# Nanobody design against a Magnetospirillum STAS domain-containing protein

Target, a STAS domain-containing protein from Magnetospirillum: MQYKVQNDGNIALVVLEGQLDFSANDTFEKLLDTLKSSKPAKLVFDLSGLTTIDSVGLGLLYIASEDLQGVPVVLRNPQGYVARLLDLTDASKMFQIERM

Starting nanobody, numbered sequentially like the target: EVQLVESGGGLVQPGGSLRLSCAASGVTSPPLLMGWFRQAPGKGREFVATHLSILGGGRTNYADSVKGRFTISRDNAGNSVYLQMNSLRAEDTAVYYCLFIPEVFDPDEEEFEYWGQGTQVTVSS

The predicted pose of the binder on its target:
Amino acid sequence: MQYKVQNDGNIALVVLEGQLDFSANDTFEKLLDTLKSSKPAKLVFDLSGLTTIDSVGLGLLYIASEDLQGVPVVLRNPQGYVARLLDLTDASKMFQIERM
Amino acid sequence: EVQLVESGGGLVQPGGSLRLSCAASGVTSPPLLMGWFRQAPGKGREFVATHLSILGGGRTNYADSVKGRFTISRDNAGNSVYLQMNSLRAEDTAVYYCLFIPEVFDPDEEEFEYWGQGTQVTVSS
């Protein structure tokens, strides 16, 4: 997994690329530390470049929402299997899902 | 090939209880997720409950209409999922379907989610 953080005022836009799975754990934890330090008012994960996600990866997204208490988390443009999995897990109860 | 066998459906009075079971066979990897959906006559298939694998934190999710009345659980081996349904109401009448999503799937396969054939639950006085 690779990521890029693009700040737009108080909004953190995180573009994710590749596979959000168990191998991404250390990388994602470093990302969360960065996001906690910047204290954004809103966090957006752009999932358009994300090709796969497993149960660990989904758990990491939930951890991000819990660690950034009070910060709305938006999942933007999930594709293919990732989009289907988010629908089946009822992720909209935890995240706002945007399709553009 | 993954096969799902649901059981435990039946006829029950309002306020009663049923326990649904779903066993997966032909499993080549543990499930990422197992869960239950239901379909009432003339309606679309509706989310009921899901259980994320232990590797994903074991999170459970419930439809608002069943929260506090239904409990999803899995055995330690992870190939069976259960739905304990308490305080049943007439609106719970539906065919209940088991869902299995493998932790590891082949993206070239046309099917990466597996559904059972369904078990009928009827709540009637």

All structures and binding outcomes here are computer predictions, not measurements.

## CDR3 and the target helices

Problem: Binder I101, in CDR3, packs against target L85 and L88. What does I101P do to the starting design, our reference?

Solution: Predicted affinity falls sharply, and no reliable pose emerges. Proline probably constrains the loop and covers the leucines poorly.

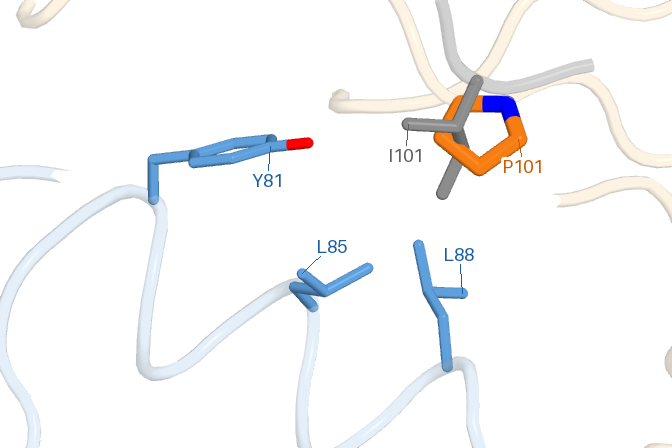
I101P overlaid on the earlier pose near target Y81, L85 and L88, with the old side chain gray, the new one orange and target residues blue. These views use one predicted model apiece and draw its polar contacts as dashes; the text counts only contacts that most of the models share.

Problem: Binder G56 (CDR2) grazes target S55, V56 and G59, while E113 (CDR3) forms a salt bridge with target R84. What follows from G56E with E113V?

Solution: The pair is predicted to be strongly deleterious, leaving the pose uncertain. Valine cannot keep the salt bridge, though glutamate at 56 may also crowd the interface.

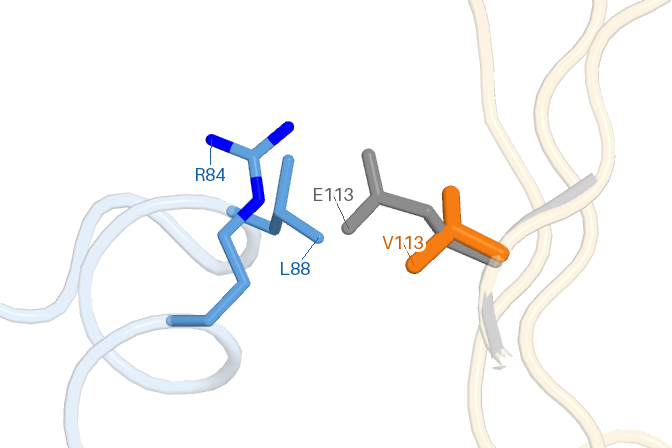
E113V overlaid on the earlier pose, with target R84 and L88.

Problem: Can E113W alone replace that pairing with target R84?

Solution: Predicted affinity drops steeply, with no dependable pose. Tryptophan can stack against arginine, but this site seems to need the negative charge.

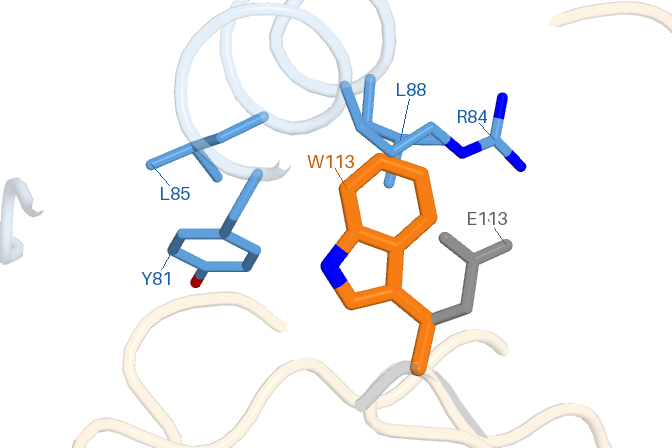
E113W overlaid on the earlier pose, with target Y81, R84, L85 and L88.

## The loops around target S55

Problem: Binder L55 (CDR2) brushes target S55 and V56. E103 (CDR3) hydrogen-bonds to target S55 but lies near the like-charged D54. How does L55D with E103K fare?

Solution: Predicted affinity falls, and the pose is unresolved. Lysine might complement D54, but it cannot accept hydrogen bonds as glutamate does. The new aspartate could also be responsible.

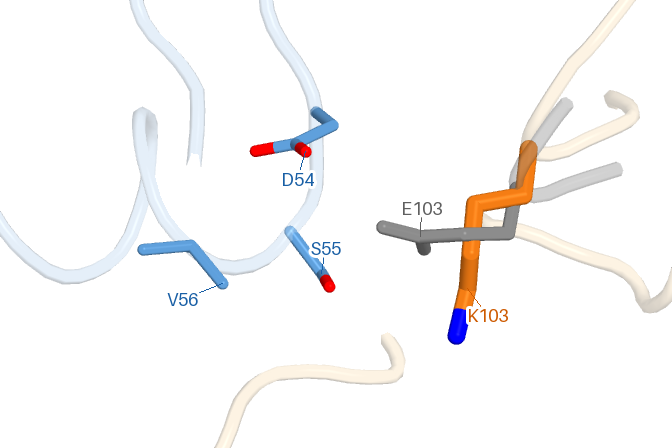
E103K with target D54, S55 and V56.

Problem: What if L55F enlarges that light contact while I101G removes the side chain lying on target L85 and L88?

Solution: This round is predicted to be highly deleterious and yields no trustworthy pose. Lost packing at 101 would fit the proline result, although phenylalanine's effect is not isolated.

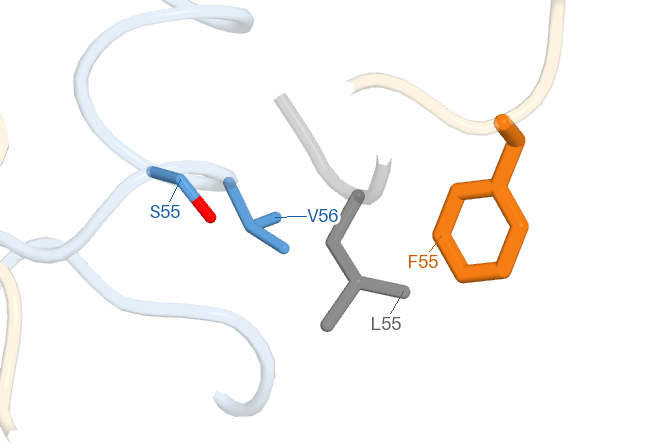
L55F overlaid on the earlier pose, with target S55 and V56.

Problem: Binder L32 (CDR1) rests on target D54, S55 and L85, and R59 (CDR2) on target Y62. What comes of L32F with R59P?

Solution: Predicted affinity declines, without a settled pose. Phenylalanine may be too bulky, or proline may distort CDR2.

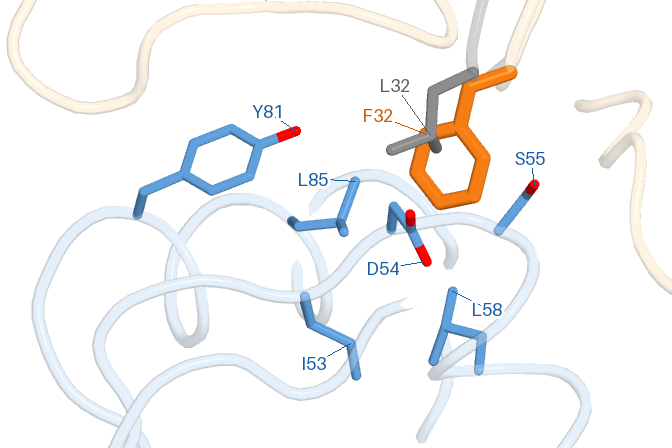
L32F with target I53, D54, S55, L58, Y81 and L85.

Problem: Binder S53 (CDR2) hydrogen-bonds to target S55, which binder L55 only skims. What do S53A and L55Q do together?

Solution: Predicted affinity rises greatly, and this becomes the reference. Both new residues make only glancing contact, but their neighbours shift. Binder L32 trades target D54 for L58, L33 leaves target T89, L52 reaches it, and I54 settles on target S55. Better hydrophobic seating may outweigh the lost hydrogen bond, though neither substitution can be credited alone.

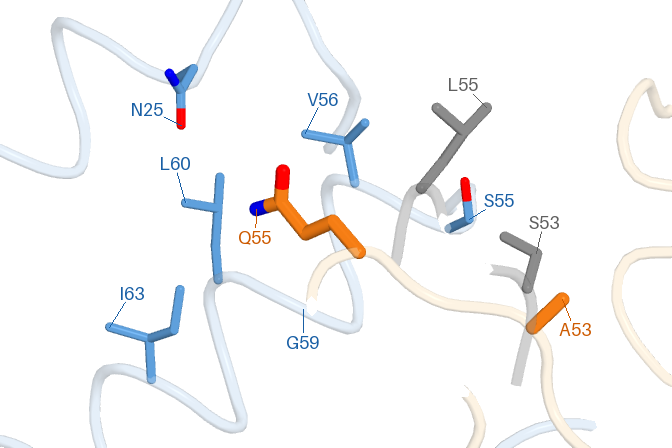
S53A and L55Q with target residues including S55, V56 and G59.

## The hydrophobic centre and its flanks

Problem: Binder L33 (CDR1) now packs on target L88, and E113 still pairs with target R84. What about L33M with E113Q?

Solution: The combination is predicted to be strongly deleterious, with no credible pose. Glutamine keeps glutamate's shape without its charge, again suggesting that the salt bridge matters, although methionine may contribute.

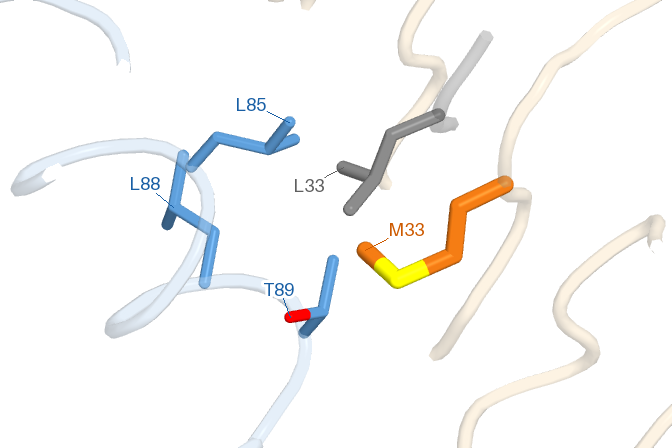
L33M with target L85, L88 and T89.

Problem: Binder I54 (CDR2) lies against target S55, G59 and Y62. How does I54Q compare?

Solution: Predicted affinity falls. Glutamine finds no lasting contact, binder L32 and L33 slip off target L58 and L88, and binder T50 loses its hydrogen bond to the L88 backbone. Isoleucine probably anchors the loop on this helix.

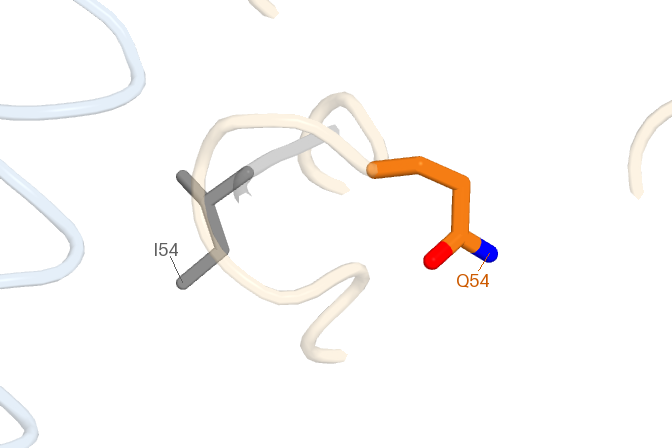
I54Q with the old binder overlaid on the new pose and no target residue near enough to draw.

Problem: Binder I101 touches target L85, and E103 hydrogen-bonds to target S55 beside D54. What happens with I101V and E103R?

Solution: A large loss of affinity is predicted, and the pose is undetermined. As with lysine, a positive charge near D54 brings no evident reward, but valine's shorter reach could also explain the loss.

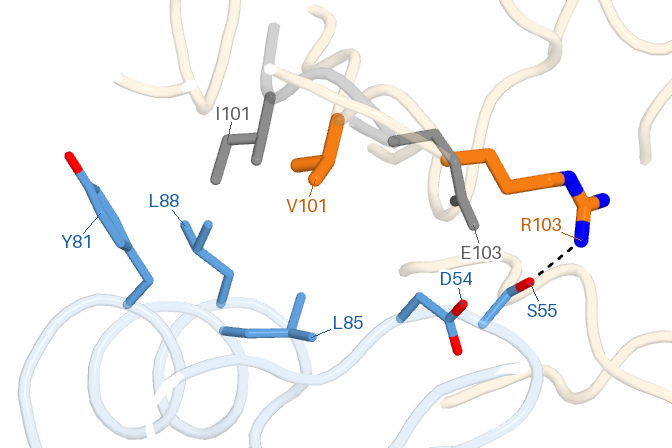
I101V and E103R with target D54, S55, Y81, L85 and L88.

Problem: Binder L32 spans target S55, L58 and L85, while R59 packs on target Y62 and forms a salt bridge with D90. What do L32V and R59Y bring?

Solution: Predicted affinity falls a long way. Valine retains only L85, and tyrosine keeps Y62 without the salt bridge. Binder N61 also loses hydrogen bonds to the backbone of target L88 and T89. New contacts from binder Q55 and I101 apparently cannot compensate.

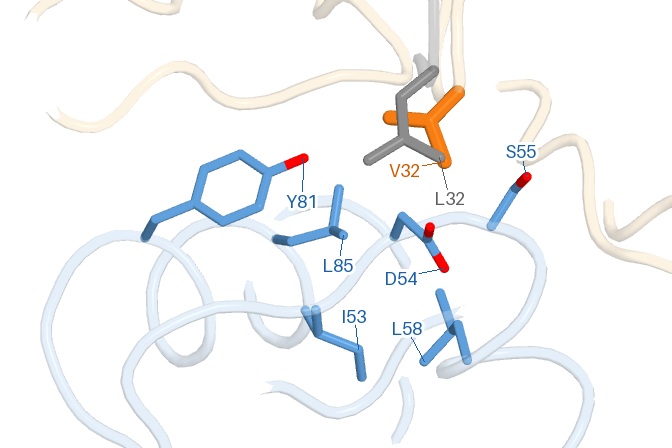
L32V with target I53, D54, S55, L58, Y81 and L85.

## The CDR3 tip and the helical face

Problem: Binder F105, in CDR3, packs on target Y81. What does adding a hydroxyl through F105Y do?

Solution: The substitution is predicted to be beneficial and joins the reference. Tyrosine lies against target Q19, while the backbones of binder P102 and V104 gain hydrogen bonds to target Y81 and T52, respectively. V104 also packs on Y81. The more polar ring may favor a better-seated loop.

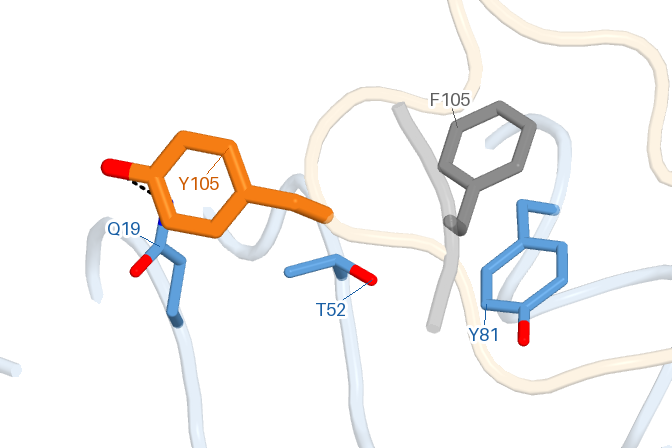
F105Y with target Q19, T52 and Y81.

Problem: With binder L33 on target L88 and Y105 on target Q19, what is the effect of L33T and Y105N?

Solution: Together they are predicted to be deleterious. Threonine moves to target T89, asparagine holds no stable contact, and binder L32 and L52 leave target L58. Both smaller, polar side chains probably offer too little packing surface.

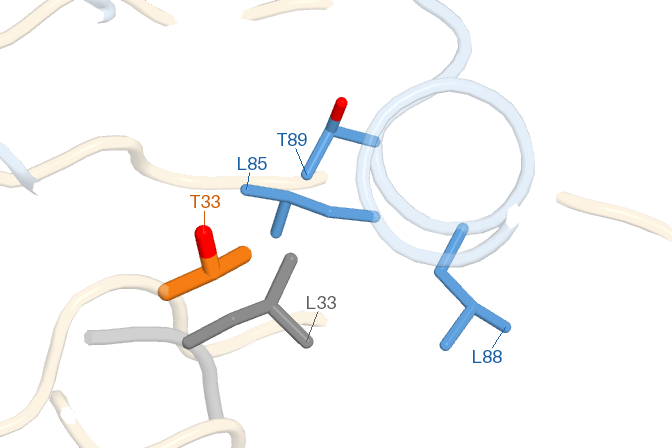
L33T with target L85, L88 and T89.

Problem: Binder I54 covers target S55, G59 and Y62, and P107 (CDR3) sits on target T52 and Y81. How do I54V and P107Y fare?

Solution: Predicted affinity falls markedly. Tyrosine keeps proline's partners and adds a hydrogen bond to the backbone of target I53, but valine loses steady contact. CDR1 slips as it did with I54Q, which points to position 54 without proving it.

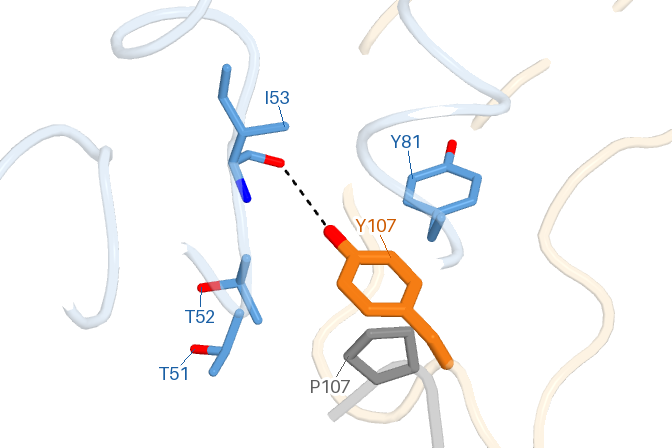
P107Y with target T51, T52, I53 and Y81.

Problem: Binder E113 retains its salt bridge with target R84. What does E113R do?

Solution: The reversal is predicted to be severely deleterious, and no convincing pose remains. An attraction has probably become a repulsion.

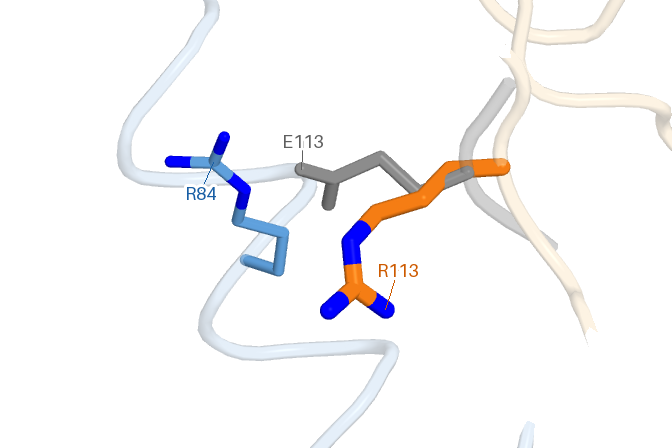
E113R overlaid on the earlier pose, with target R84.

Problem: Binder L33 and L99 (CDR3) both pack on target L88. What happens when L33I and L99I move their branch points?

Solution: Predicted affinity rises, so both enter the reference. I33 spans target L85, L88 and T89, whereas I99 only grazes R84 and L88. Binder I101 gains target L88, and L52 gains target Y62. The pair probably improves the fit while keeping the same hydrophobic chemistry.

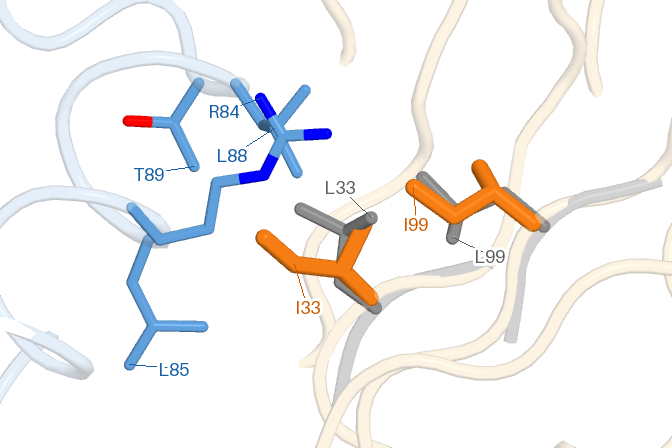
L33I and L99I with target R84, L85, L88 and T89.

Problem: Binder Y105 meets target Q19, and P107 meets target T52 and Y81. What results from Y105W with P107S?

Solution: These substitutions are predicted to be deleterious. Tryptophan merely brushes target Q19, T52 and D54, serine shifts to T51, and binder L52 leaves target Y62. A larger ring and a looser backbone may unsettle the tip.

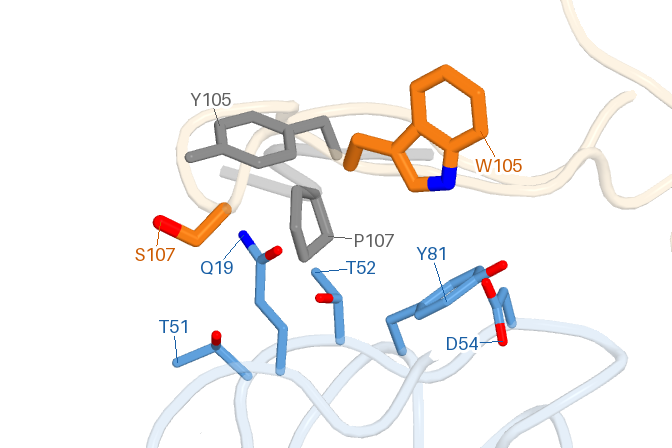
Y105W and P107S with target Q19, T51, T52, D54 and Y81.

Problem: Binder R59 now packs on target Y62 and forms salt bridges with E66 and D90, while Y105 stays on target Q19. What about R59Y with Y105F?

Solution: Predicted affinity drops substantially. Y59 keeps only Y62, and F105 lies on target T52 and Y81. Hydrogen bonds from binder N61 to target K93 and from V104 to Y81 disappear. Losing the salt bridges and undoing F105Y probably both contribute.

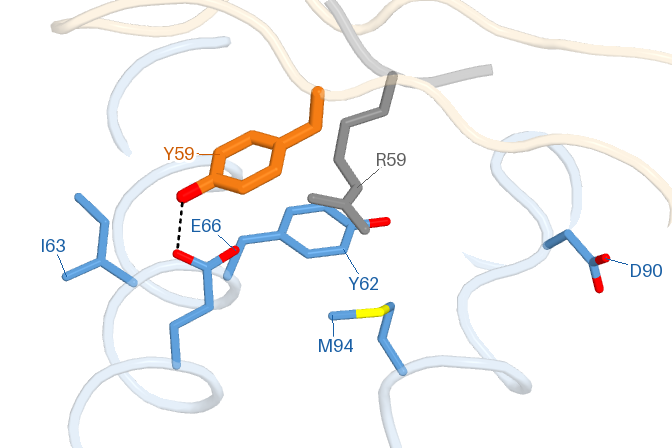
R59Y with target Y62, I63, E66, D90 and M94.

## What the target wants

The best design carries L33I, S53A, L55Q, L99I and F105Y. Its modelled interface is confident, and its predicted affinity is far above that of the start.

Its sequence: EVQLVESGGGLVQPGGSLRLSCAASGVTSPPLIMGWFRQAPGKGREFVATHLAIQGGGRTNYADSVKGRFTISRDNAGNSVYLQMNSLRAEDTAVYYCIFIPEVYDPDEEEFEYWGQGTQVTVSS

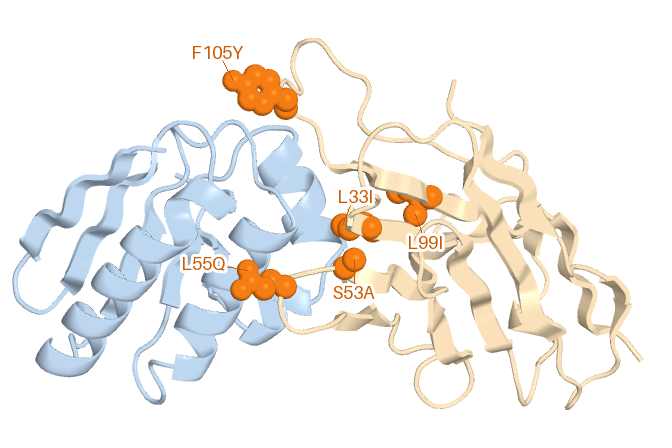
The final complex, with the target pale blue, the binder pale orange and side chains that differ from the start as orange spheres.

The predictions favor a closely fitted aliphatic centre: binder L32, I33 and I101 over target L58, L85 and L88, with L52 and I54 along the helix bearing target L58 and Y62. Shortening these side chains or making them polar fares poorly wherever tried, though often alongside another substitution. A53 with Q55 is favored as a pair, as is I33 with I99.

Around that centre, the predictions favor a negative charge at binder 113 facing target R84, and arginine at 59 facing target E66 and D90. They also support keeping binder E103 for its hydrogen bonds to target S55, despite nearby D54, although positions 59 and 103 are never changed alone. At the CDR3 tip, tyrosine is preferred at 105, with P107 retained against target T52 and Y81.

The changes to avoid, on these predictions, are neutralizing or reversing E113, putting proline at 101, and giving up the packing of I54.